Side-chain requirements of a minibinder directed at the bactofilin CcmA

The surface covered by the starting binder on the cytoskeletal protein CcmA, a member of the bactofilin family, consisted largely of β-strands. It offered an exposed backbone edge for hydrogen bonding, with aliphatic side chains and charged residues alongside. Everything concluded here about structure and binding came from computational prediction, not from measurement.

The target sequence was: MKPAEGSTVIGKSVVVRGDISGQEDLYLDCDIEGTITLSENRLTIGPDARIVADVTVRDLVVFGKLTGNVHASGRVDLRQSATLTGDIVAGRLSIEESAMLKGRVELKSGLGQSASQTASSPAAETPETLVLQPKA

The starting minibinder, 65 residues long, was: DHNGPPNLIVRLYFERELKDGSIMEGAATLIFYKPSKVRSKQLREGIEAAKEAFEKRVEEADKQQ

In the starting model, the binder's first strand ran antiparallel to the target's edge, pairing with the backbone of target residues V15, R17, D19, S21 and Q23. Binder side chains L8, V10 and F14 lay against neighbouring hydrophobic residues, and a loop and the helix supplied further contacts. Each design below was made from the running best, and every replaced position belongs to the binder.

1. The first design combined I to V at position 9, in the first strand, with F to V at position 54, in the helix. I9 had paired with the backbone of target S21, and F54 had rested against target V14. With these replacements, predicted binding weakened, and the starting design remained the running best. The variant could not be placed reliably on the target. Lost hydrophobic bulk was a possible cause, but the effects of the two replacements could not be separated.

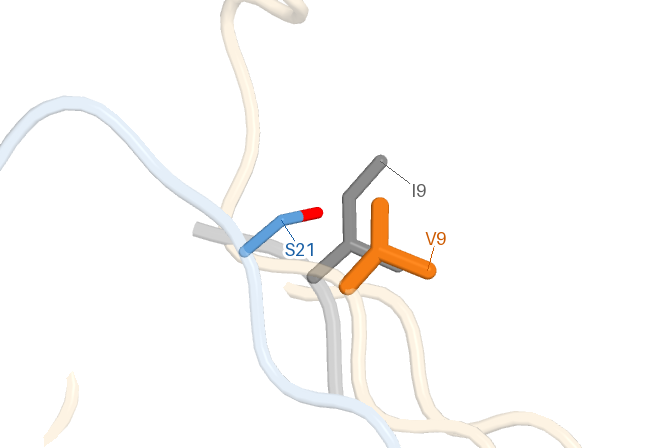
I to V at position 9 is shown near target S21, with the old side chain in gray, the new one in orange and target residues in blue. In every panel, a dashed line is a polar contact in that particular model; the description keeps to bonds found in a majority of the models.

2. The next design carried E to F at strand position 15 and R to K at helix position 44. E15 had paired with the backbone of target V15, while R44 had only grazed target D29. Grafting both onto the running best left its predicted grip essentially unchanged, and neither was kept. F15 preserved the pairing and lay against target V15 and R17, and K44 met target C30. These added contacts brought no evident net benefit.

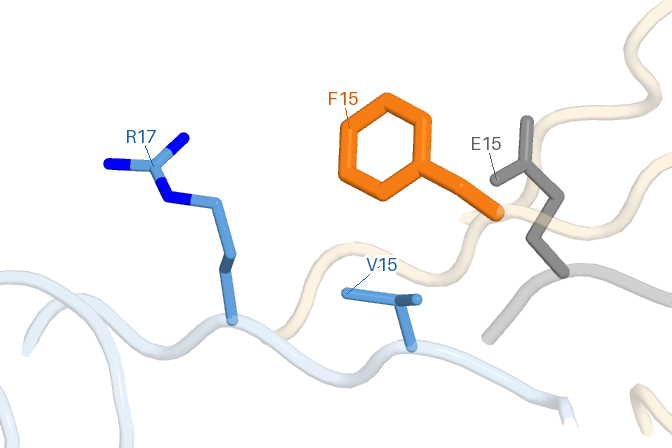
E to F at position 15 is shown with target V15 and R17.

3. E to D at position 15 was tried together with V to D at position 38. E15 had bonded to target V15 through its backbone, whereas V38, in a loop, had made no persistent target contact. This variant was predicted to bind more tightly than the running best and took its place, carrying both replacements forward. D15 kept the backbone pairing and formed a salt bridge with target R17, while D38 still lacked a steady partner. Charge complementarity offered a plausible explanation, although the gain could not be assigned to either replacement alone.

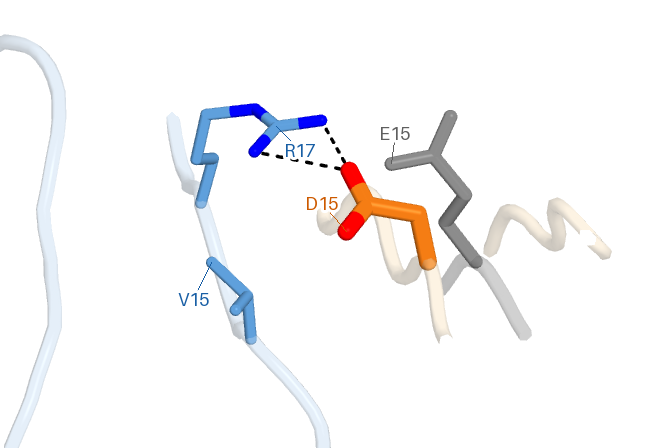
E to D at position 15 is shown with target V15 and R17.

4. This design altered the first strand with I to N at position 9 and R to T at position 11. The original residues had paired with the backbone of target S21 and D19, respectively. With these replacements, modelled binding weakened, and both were dropped. N9 and T11 made the same backbone bonds, so the contacts did not explain the loss. Asparagine favors a β-strand less than isoleucine does, which may have contributed.

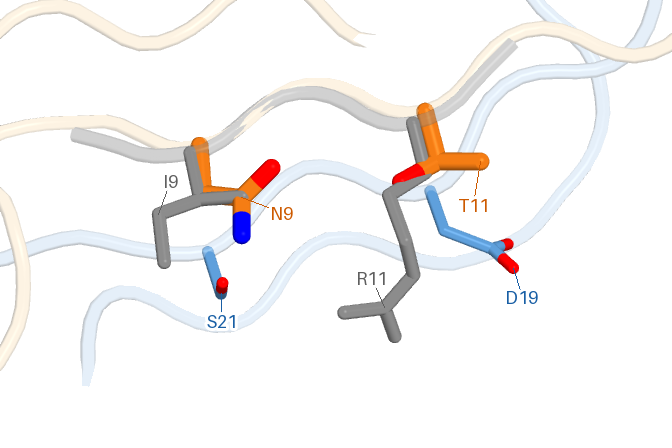
R to T at position 11 and I to N at position 9 are shown with target D19 and S21.

5. L to E at position 8 replaced a strand residue that, in the running best, nestled against target I20, E24 and L26. Grafting it onto that design greatly loosened the predicted grip, and leucine was retained. No dependable arrangement of the complex emerged. Glutamate presumably suited this site poorly because it brought a charge to aliphatic side chains and to an already acidic neighbour.

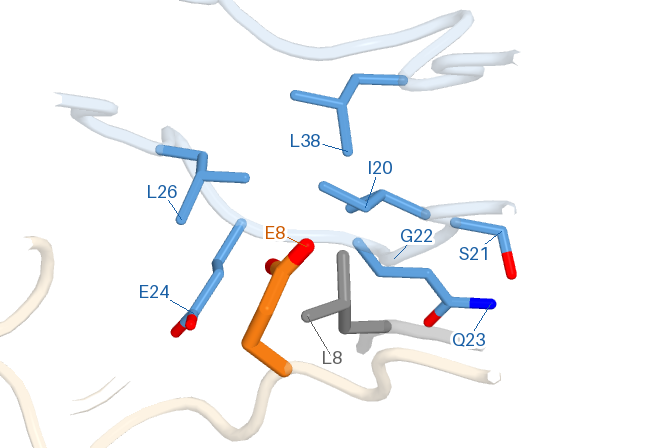
L to E at position 8 is shown among target residues including I20, E24 and L26.

6. L to S at position 8 put a small, neutral, polar residue in place of the same leucine beside target I20, E24 and L26. The resulting complex was computed to be far weaker than that of the running best, which stayed in place. Again the binder had no reliable position. Since serine is uncharged, repulsion could not account for both results, and loss of the leucine's nonpolar surface was the likelier common cause.

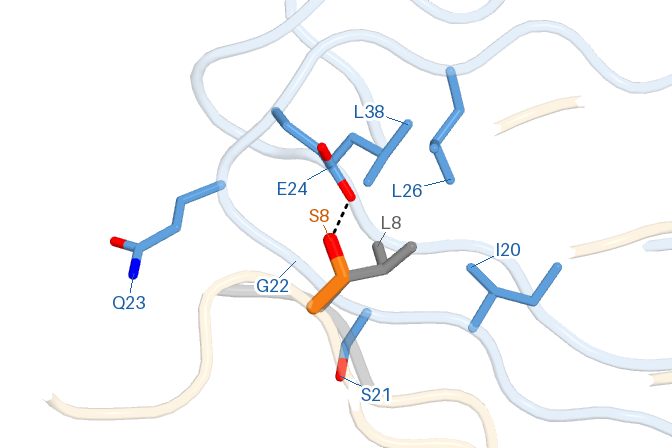
L to S at position 8 is shown with the target surface around I20, E24 and L26.

7. V to G at position 10 removed a strand side chain that had leaned on target I20. With this replacement, predicted binding declined, and valine stayed. G10 only brushed target D19 and I20. Hydrogen bonds appeared elsewhere, from the backbone of binder P6 to target Q23 and from binder S40 to the backbone of target D29, but did not compensate. Glycine probably both reduced hydrophobic contact and made the strand more flexible.

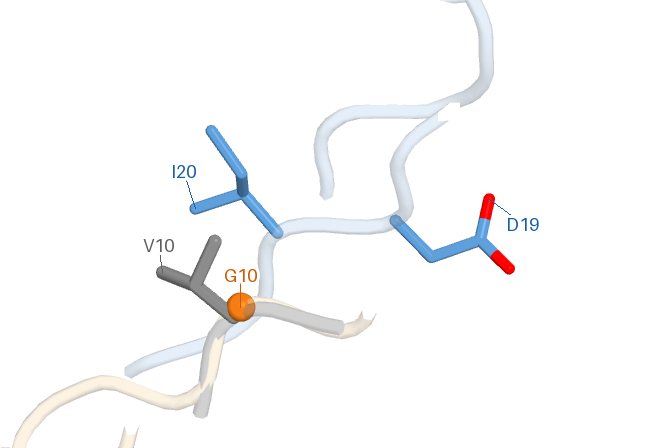
V to G at position 10 is shown with target D19 and I20.

8. Y to D at position 13 changed a strand residue that had paired with the backbone of target R17 and also lain against that residue. Introducing it into the running best loosened the modelled grip, so it was not adopted. D13 maintained the pairing but lost the packing and sat close to the like charge of target D19. An acid near target R17 was therefore not automatically useful, probably because repulsion from the next residue along that face also mattered.

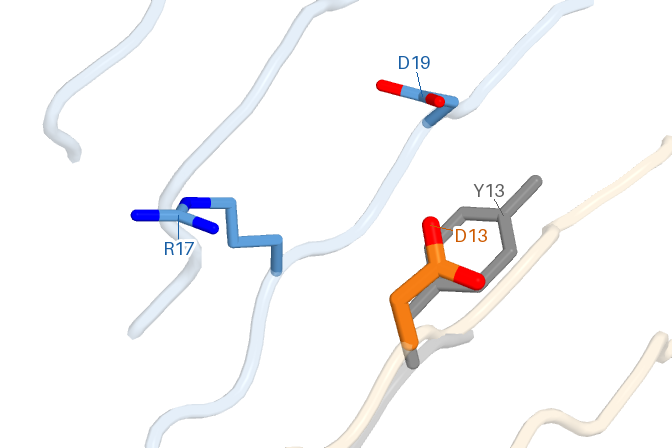
Y to D at position 13 is shown with target R17 and D19.

9. Y to W at position 13 was combined with L to Q at helix position 43. Y13 had engaged target R17 through backbone pairing and packing, and L43 had contacted target L26. The variant was predicted to bind far less tightly than the running best and was set aside. It yielded no trustworthy model of the interface. The larger ring may have fitted poorly, or glutamine may have spoiled a hydrophobic contact, but neither replacement was tested alone.

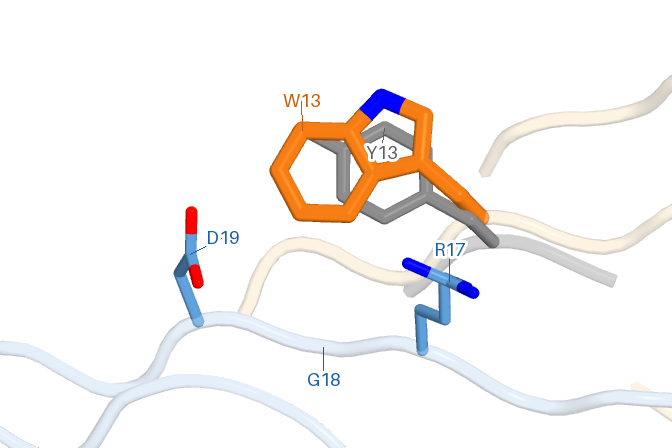
Y to W at position 13 is shown with target R17, G18 and D19.

10. D to S at position 15 replaced the aspartate that paired with target V15 and formed a salt bridge with target R17. With serine, predicted binding held roughly steady, and the running best kept D15. The backbone pairing survived, the salt bridge disappeared, and binder P6 gained a backbone hydrogen bond to target Q23. The salt bridge thus appeared dispensable, either because it contributed little or because the new bond offset its loss. This cautioned against crediting it with the gain in design 3.

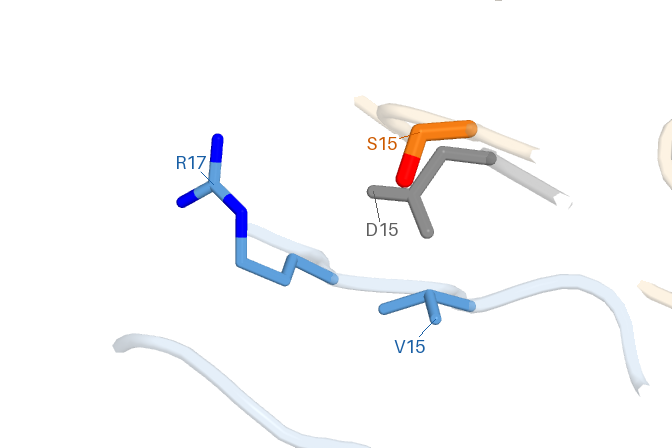
D to S at position 15 is shown with target V15 and R17.

11. L to K at position 8 introduced a long, positively charged side chain where leucine had met target I20, E24 and L26. Grafting it onto the running best sharply loosened the expected grip, and it was discarded. The prediction settled on no convincing placement, although lysine might in principle have paired with target E24. Acidic, neutral polar and basic residues had now all fared badly here, suggesting that the site depended on hydrophobic packing.

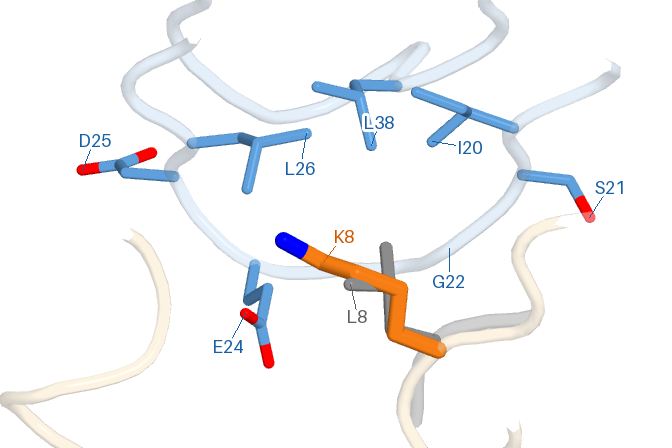
L to K at position 8 is shown with the variant laid onto the earlier design's pose, near target residues including I20, E24 and L26.

12. L to I at position 43 exchanged the helix leucine touching target L26 for its β-branched isomer. The complex was predicted to be about as tight as that of the running best, which was retained. The binder shifted on the target, leaving I43 in glancing contact with target L26, L28 and C30. Conserved size and hydrophobicity probably made the exchange tolerable.

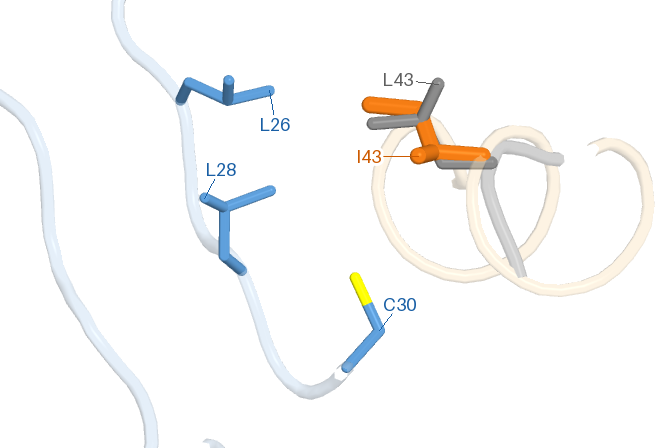
L to I at position 43 is shown with target L26, L28 and C30, the old binder being laid onto the new pose.

13. F to L at position 54 removed the aromatic ring that the helix had set against target V14. With leucine there, computed binding weakened, and phenylalanine was kept. L54 made no lasting target contact; binder F14 and E55 also lost touch with target V14, as did binder L43 with target L26. The ring may therefore have helped seat both helix and strand, an inference consistent with design 1, which also had a smaller residue here.

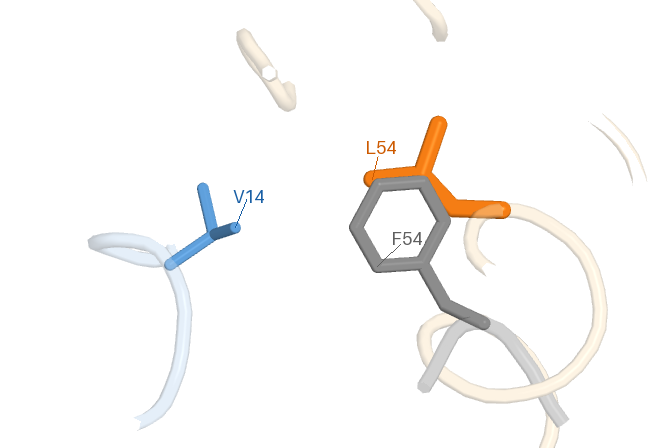
F to L at position 54 is shown with target V14.

14. K to I at position 51 replaced a helix lysine that lay against target V14. Adding this replacement to the running best loosened its predicted grip, and it was not carried forward. I51 instead contacted target I10 and V16. These seemingly suitable hydrophobic contacts did not explain the decline, though a β-branched residue may have suited this part of the helix less well than lysine.

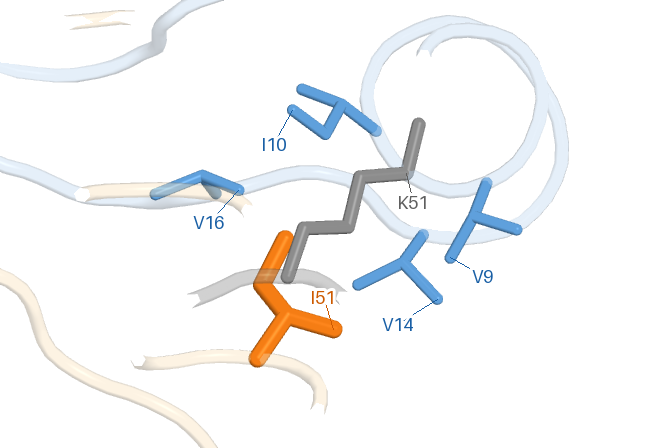
K to I at position 51 is shown with target V9, I10, V14 and V16.

15. L to S at position 12 changed a strand residue that had only skimmed target V16, R17 and G18. The variant was predicted to bind more tightly and became the running best. S12 itself made only faint contact with target R17, but the binder moved. Binder P5 now lay against target Q23 and hydrogen-bonded to it through the backbone, and binder V10 reached target V16. Meanwhile, binder N7 lost its hydrogen bond to target E24, and binder L8 and F14 parted from target E24 and V14, respectively. The smaller side chain probably helped indirectly, by allowing the binder to settle differently.

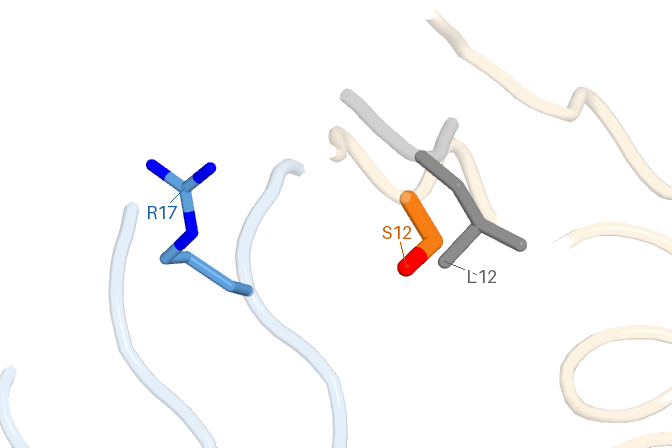
L to S at position 12 is shown with target R17, the old binder being laid onto the new pose.

16. L to I at position 43 was tried on this repositioned binder, in which L43 rested on target I10 and V14. With isoleucine, modelled binding stayed about level, and leucine remained. I43 contacted the same target residues. Its tolerance in two different settings suggested that the exact branching of this aliphatic side chain mattered little.

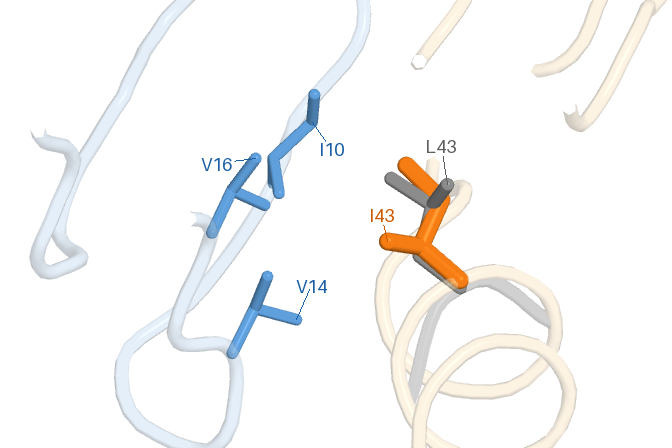
L to I at position 43 is shown with target I10, V14 and V16.

17. N to Q at strand position 7 was combined with R to L at loop position 39. N7 had paired with the backbone of target Q23. R39 had lain against target T8, paired with the backbone of target V9 and formed a salt bridge with target E24. Grafting both onto the running best greatly loosened its predicted grip, and neither was kept. Q7 preserved the pairing and touched target E24, while L39 exchanged the arginine's contacts for one with target I10. Backbone hydrogen bonds from binder P5, S36 and K37 to target Q23, T8 and V9, respectively, also vanished. Disruption of the loop's attachment was a plausible cause, although the replacement at position 7 may have shared responsibility.

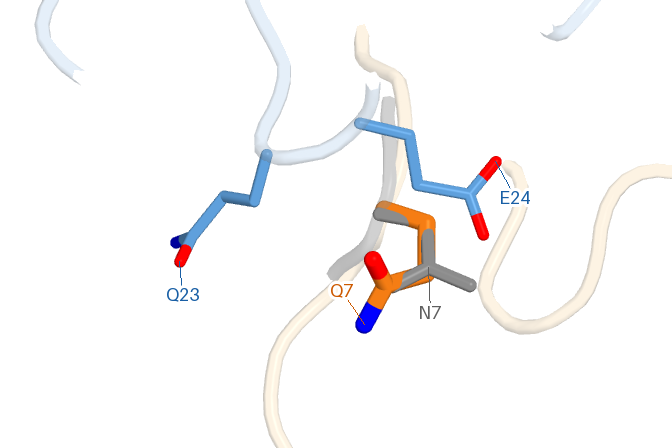
N to Q at position 7 is shown with target Q23 and E24.

The best design overall was design 15, which carried L to S at position 12, E to D at position 15 and V to D at position 38. Its sequence was: DHNGPPNLIVRSYFDRELKDGSIMEGAATLIFYKPSKDRSKQLREGIEAAKEAFEKRVEEADKQQ

It was predicted to bind far better than the starting design, and its interface was modelled with confidence. Its first strand paired with target R17, D19, S21 and Q23, while loop residues 36 to 39 engaged target T8 and V9, with binder D38 now resting against the latter. From the helix, S40 hydrogen-bonded to the backbone of target G11, and R44 to target S13.

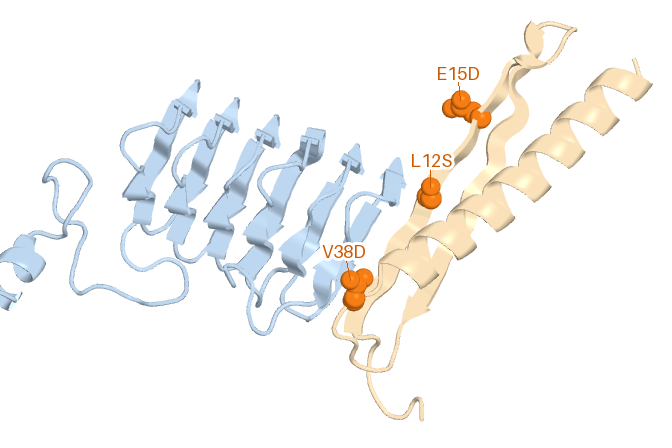
The whole final complex is shown with the target in pale blue, the binder in pale orange and the side chains that differ from the start as orange spheres.

Taken together, the predictions favored a binder that paired with the edge of CcmA through the backbone at positions 7, 9, 11 and 13 and covered the adjacent aliphatic surface. The clearest preference was for leucine at position 8, against target L26, followed by valine at position 10 and tyrosine at position 13. Serine was favored over leucine at position 12, and position 15 accepted either aspartate or serine. In the helix, position 43 accepted leucine or isoleucine, while K51 and F54 were preferred to the alternatives tried, though only before the binder shifted. N7 and R39 were best retained, on the evidence of their joint replacement. The predictions disfavored polar or charged residues at position 8, glycine at position 10, an acid at position 13 beside target D19 and a smaller side chain at position 54, and they did not reward added hydrophobic contact for its own sake.